Client: My target is a KTSC domain-containing protein from Bacteroidota: MYTLEDFRVMPFEKKCDVITFSGNYLSQRTLSDCKVFLYFTDGFFIEVFYSPRYQKVLMINAFEKTLGLEPYLDRISLADLGV

The starting design is a 71-residue minibinder: MRRSREFYLRIYEEFLREYPDKREAFRAFARYAKEKLAERGIDLYDAASDEDLDEDVVDLFLIVALLRSMQ

In silico complex, binder last:
Amino acid sequence: MYTLEDFRVMPFEKKCDVITFSGNYLSQRTLSDCKVFLYFTDGFFIEVFYSPRYQKVLMINAFEKTLGLEPYLDRISLADLGV
Amino acid sequence: MRRSREFYLRIYEEFLREYPDKREAFRAFARYAKEKLAERGIDLYDAASDEDLDEDVVDLFLIVALLRSMQ
């Protein structure tokens, strides 16, 4: 079980492991030239920013406040999240 | 965990058992993933489409992308 604070201080490789083995995919969006994948785990949300240009994950963001879901509201049901 | 995600992770684990080197196992899995994505018309390394990926494709795509970024 990881808190948001625990996750934020993880090295990149550990964050990848958490997403790969524990993440529940919810949605995706495009931001600039990146694909952003939204996951939910252990009471907080994770965004994975993938760049097709560099063929790499550039950044992993995490948040727990419902405000962070605003970009996804027309793509997912908040009832499905229990929020 | 979604069934498709679990299915692809089990395939990756099989490659890990078949190859003595983790990098070789990843290369074999990436070739498998490239073929499976191509069957859906998705190039693993092409510029991103504005269209959303199907949920089961997202699992395979992201597993490969995350593993590649750890290499």

How does it sit?

Consultant: Binder helix 3 lays V58, F61, L62, A65 and L66 across a largely hydrophobic surface that includes target C16, Y25, F37 and Y50. The preceding loop reaches target Q28, K35, Q55 and R75, while helix 1 meets target T20 and F21. All structures here are modelled, and every verdict on binding is a prediction drawn from them, not a measurement.

Client: Binder F61 rests against target F37 and Y50. What does F61I do?

Consultant: It is predicted to be very helpful, and this candidate becomes the parent, the design that mutations are made on and compared with. Isoleucine keeps both partners, and binder R68 gains hydrogen bonds to target Q55. A smaller hydrophobe may let the helix settle better against the rings.

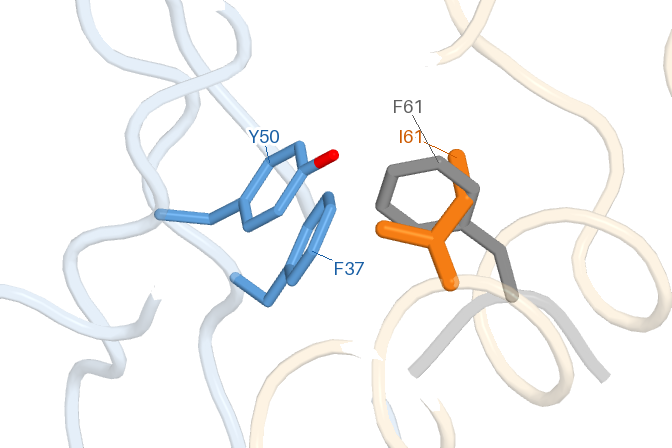
F61I beside target F37 and Y50, with the old side chain gray, the new one orange and target residues blue. Only one of the repeated predictions is pictured each time, with dashes for its possible hydrogen bonds; the description keeps to bonds found in a majority of the models.

Client: In this parent, M1 touches target T20 and F21, with a backbone hydrogen bond to the latter. What about M1E?

Consultant: A large predicted loss, with no reliable placement of the binder. A charge probably suits that aromatic patch poorly.

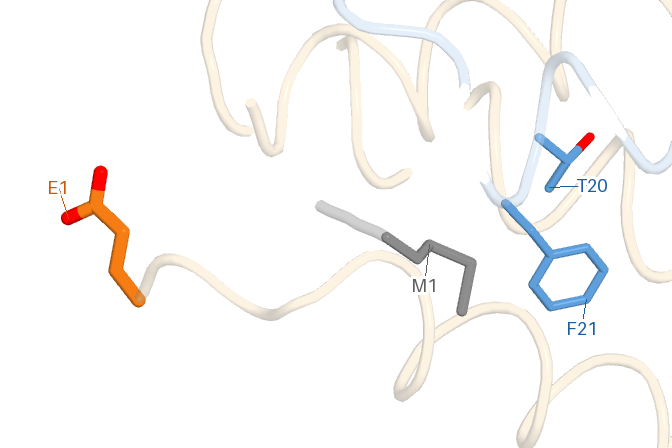
M1E laid onto the parent's pose, near target T20 and F21.

Client: S69 contacts target F12 and hydrogen-bonds to the backbone of target V57. How does S69L fare?

Consultant: It is predicted to be harmful. Leucine still reaches F12 but lacks the hydroxyl for that bond, which likely explains the cost.

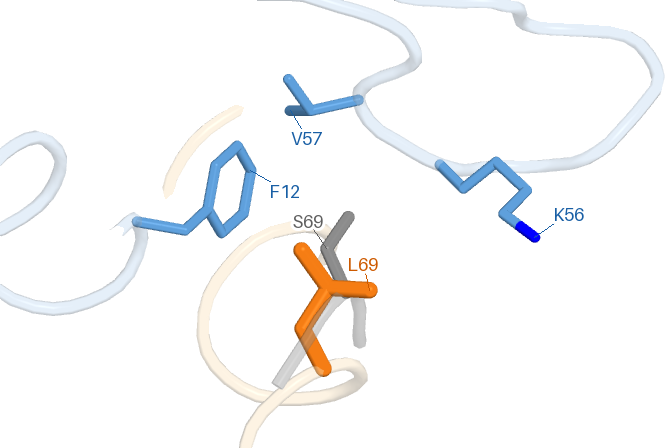
S69L with target F12, K56 and V57.

Client: L66 meets target C16 and V57, while R68 hydrogen-bonds to target Q55 and touches K56 beside it. What about L66I with R68A?

Consultant: The pair is predicted to be advantageous and becomes the parent. I66 keeps C16, while A68 only grazes Q55 and K56. The contacts don't explain the gain, and this candidate alone cannot assign credit.

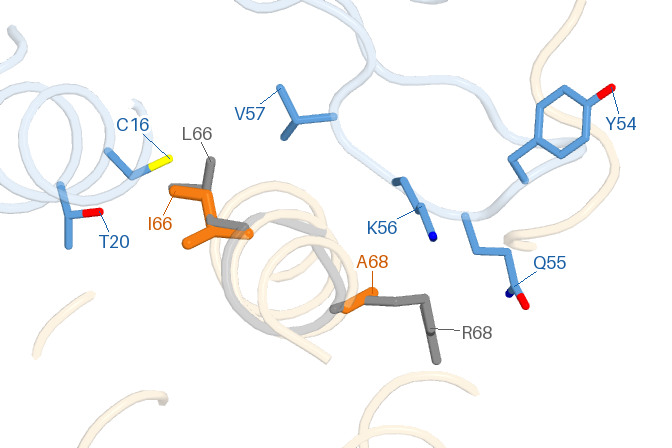
L66I and R68A with target C16, Q55, K56 and V57.

Client: M1 lies on target T20 and F21, and the backbone of binder E51 bonds to target K35. And M1P with E51W?

Consultant: Together they are predicted to be very damaging, leaving no trustworthy pose. Either losing methionine or adding a bulky ring to the loop could be responsible.

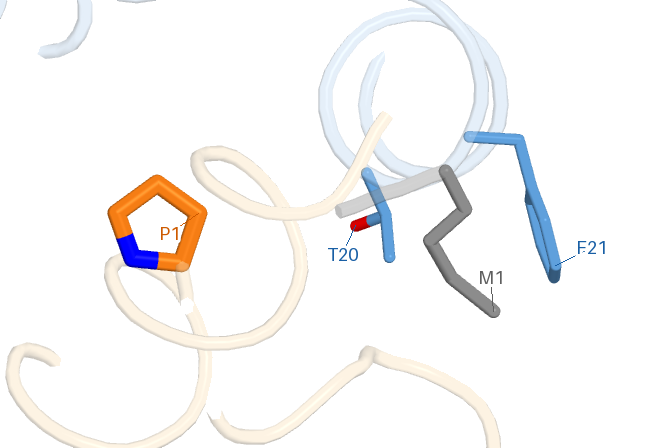
M1P laid onto the parent's pose, near target T20 and F21.

Client: Loop residue A47 just brushes target P52. What does A47P do?

Consultant: It is predicted to be harmless, and the parent stays. Proline sits more fully against P52, apparently adding little.

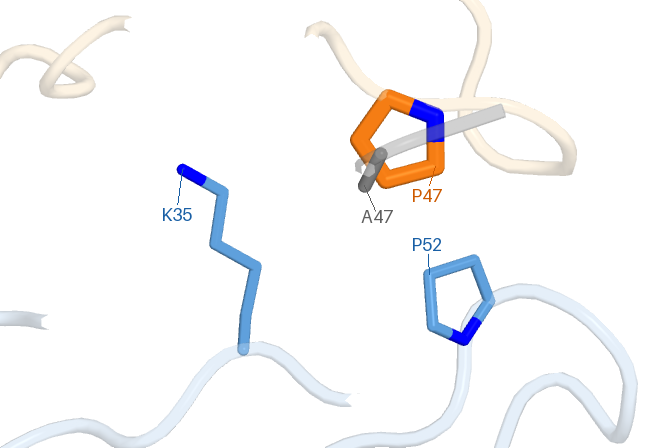
A47P with target K35 and P52.

Client: In the same loop, L44 hydrogen-bonds through its backbone to target Y50. What about L44V?

Consultant: That is a large predicted loss, and no convincing complex forms. Valine branches close to the backbone, which may disfavor the loop shape needed here.

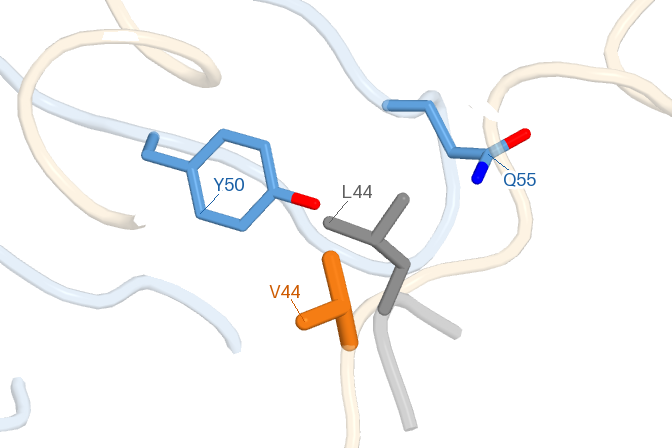
L44V laid onto the parent's pose, near target Y50 and Q55.

Client: A68 grazes target Q55 and K56. What happens on reverting it with A68R?

Consultant: No real change is predicted, so alanine stays. Arginine regains its hydrogen bonds to Q55 without benefit, which points to L66I as the source of the earlier pair's gain.

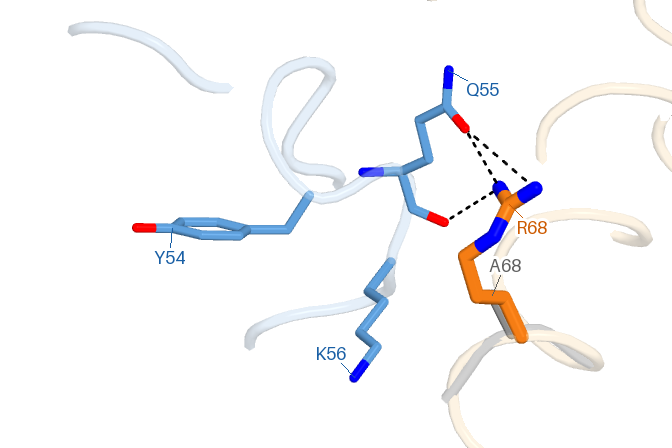
A68R with target Y54, Q55 and K56.

Client: Binder P20 sits in a loop with no lasting target contact. How does P20G fare?

Consultant: It is predicted to be helpful and is carried forward. Glycine makes no steady contact either, so the interface offers no explanation. Extra backbone freedom might let the binder's helices arrange better.

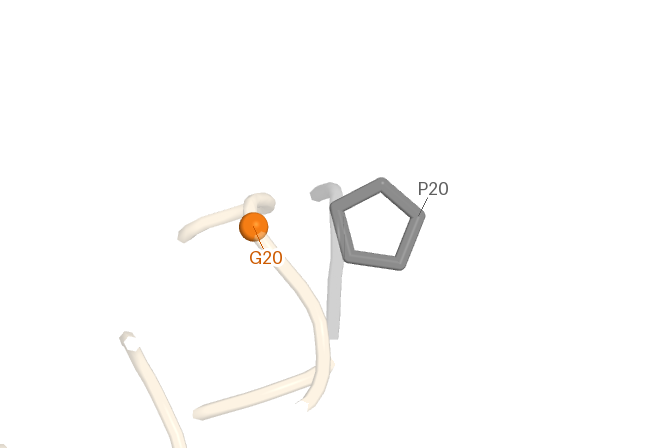
P20G, with no target residue close enough to draw.

Client: S69 still meets target F12 and the V57 backbone. What does S69L do on this parent?

Consultant: Here it is predicted to be very harmful, with no dependable pose. Added bulk and the missing hydroxyl are plausible causes, and the size of the penalty seems to depend on the background.

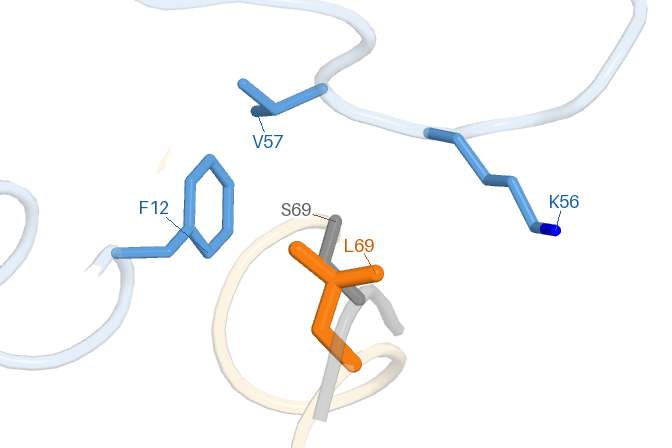
S69L alongside target F12, K56 and V57.

Client: V58, on helix 3, nestles against target Y25 and F37. What about V58W?

Consultant: A large predicted loss follows, and the binder cannot be placed with confidence. Tryptophan is probably too big for the space beside those rings.

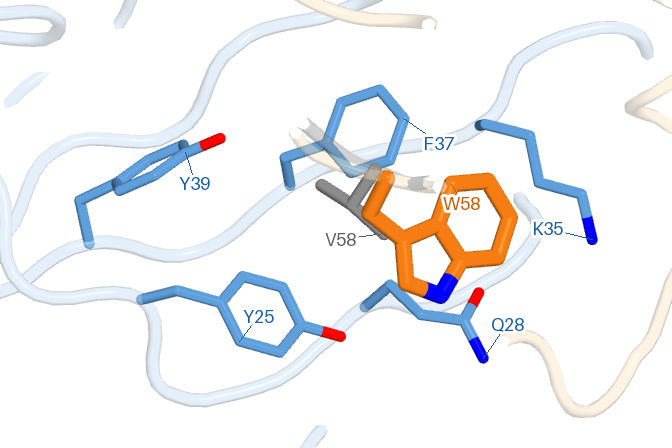
V58W among target Y25, Q28, K35, F37 and Y39.

Client: E51 has its backbone bond to target K35, while binder D56, on helix 3, has no steady partner. And E51P with D56E?

Consultant: The pair is predicted to be tolerated, and the parent is unchanged. The P51 backbone bonds to target R75, and binder D50 takes over K35. Binder L9 also replaces M1 on target T20 and F21, so the exchanges may cancel out.

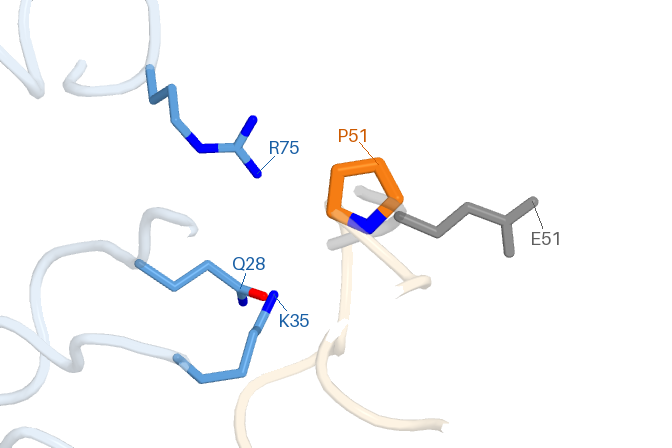
E51P with target Q28, K35 and R75.

Client: Back to L44 and its backbone bond to target Y50. What does L44M do?

Consultant: It is predicted to be harmless, though not carried forward. Methionine leans on target Q55 and moves its backbone bond there. Like leucine and unlike valine, it is unbranched at the first side-chain carbon, which may be what this loop needs.

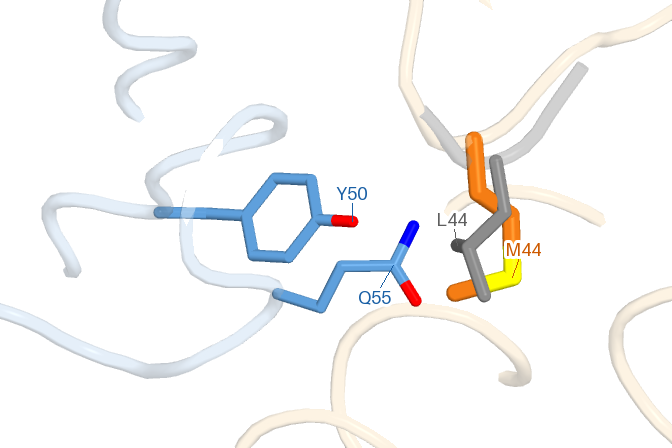
L44M with target Y50 and Q55.

Client: What about S69Q, where serine touches target F12 and bonds to target V57?

Consultant: It is predicted to be damaging. Glutamine keeps both interactions and adds target K56, but binder L44, L62 and A65 each lose a contact. Taken with leucine, this suggests that small size matters even when the hydrogen bond survives.

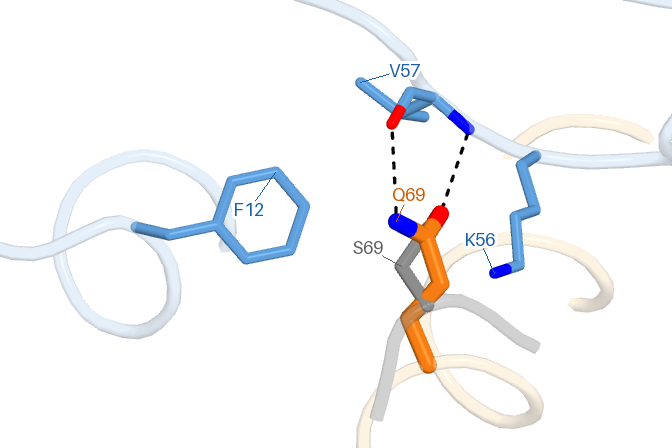
S69Q with target F12, K56 and V57.

Client: I66 rests on target C16. How does I66K fare?

Consultant: That is a predicted loss. Lysine keeps C16, reaches target E13 and forms a salt bridge with target D17, yet binder M1 and L44 lose their backbone bonds to the target. The ion pair may not repay the cost of partly burying a charge.

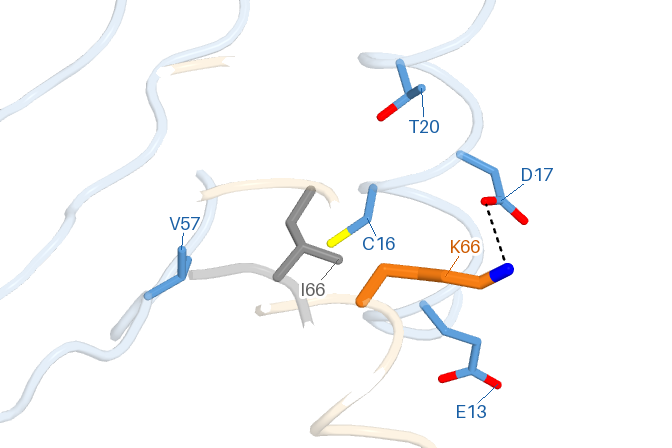
I66K with target E13, C16 and D17.

Client: Loop residue A48 has no consistent target contact in this parent. What about A48S?

Consultant: The prediction is essentially unchanged, so the parent stands. Serine finds no partner either, and binder E51 loses its bond to target K35, which seems dispensable.

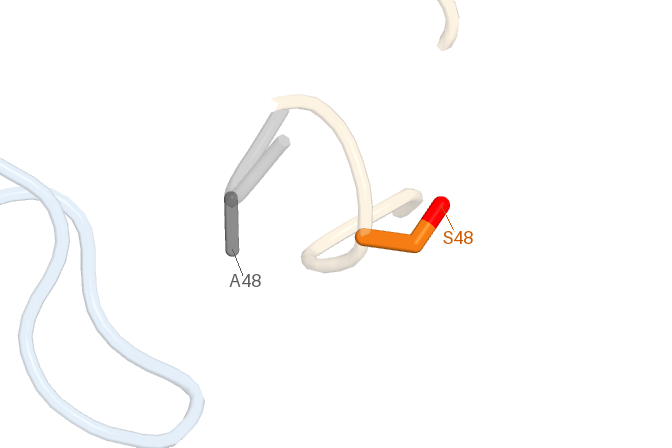
A48S, with the old binder laid onto the new pose and no target residue close enough to draw.

Client: And I66D, where isoleucine contacts target C16?

Consultant: It is predicted to be severely damaging, with no credible pose. Aspartate would put a negative charge on a nonpolar contact near target E13 and D17, and repulsion could explain why it fares worse than lysine.

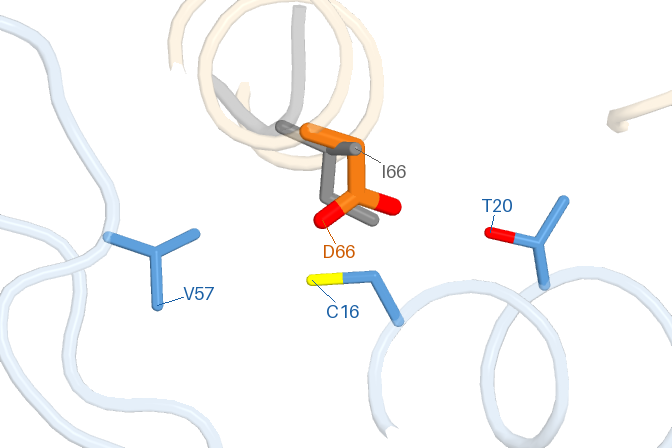
I66D laid onto the parent's pose, near target C16, T20 and V57.

Client: Which candidate is best overall?

Consultant: The one carrying P20G, F61I, L66I and R68A: MRRSREFYLRIYEEFLREYGDKREAFRAFARYAKEKLAERGIDLYDAASDEDLDEDVVDLILIVAILASMQ

It shows a large predicted gain over the start, and its modelled interface is confident.

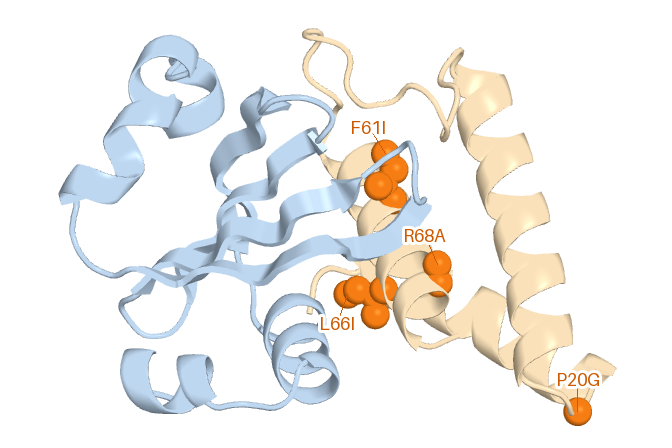
The final complex, with the target pale blue, the binder pale orange and side chains that differ from the start as orange spheres.

Client: So what does this target want from a binder?

Consultant: The predictions favor a helix of modestly sized hydrophobic side chains: V58 against target Y25 and F37, I61 against target F37 and Y50, L62 against target I19 and V48, and I66 against target C16. At binder position 69 they favor a small hydrogen-bonding residue, serine, reaching the target V57 backbone.

Around that core, binder M1 covers target T20 and F21, and binder R5 bonds to the nearby target backbone. The loop before helix 3 contributes backbone hydrogen bonds and a salt bridge from D52 to target R75. Leucine or methionine suits binder position 44, alanine or arginine suits 68, and glycine is preferred to proline at 20, away from the interface.

The predictions argue against large aromatics at binder positions 58 and 61, longer side chains at 69, either charge at 66, valine at 44 and glutamate at 1. They favor a good fit over extra contacts, since added hydrogen bonds or a salt bridge need not improve expected binding.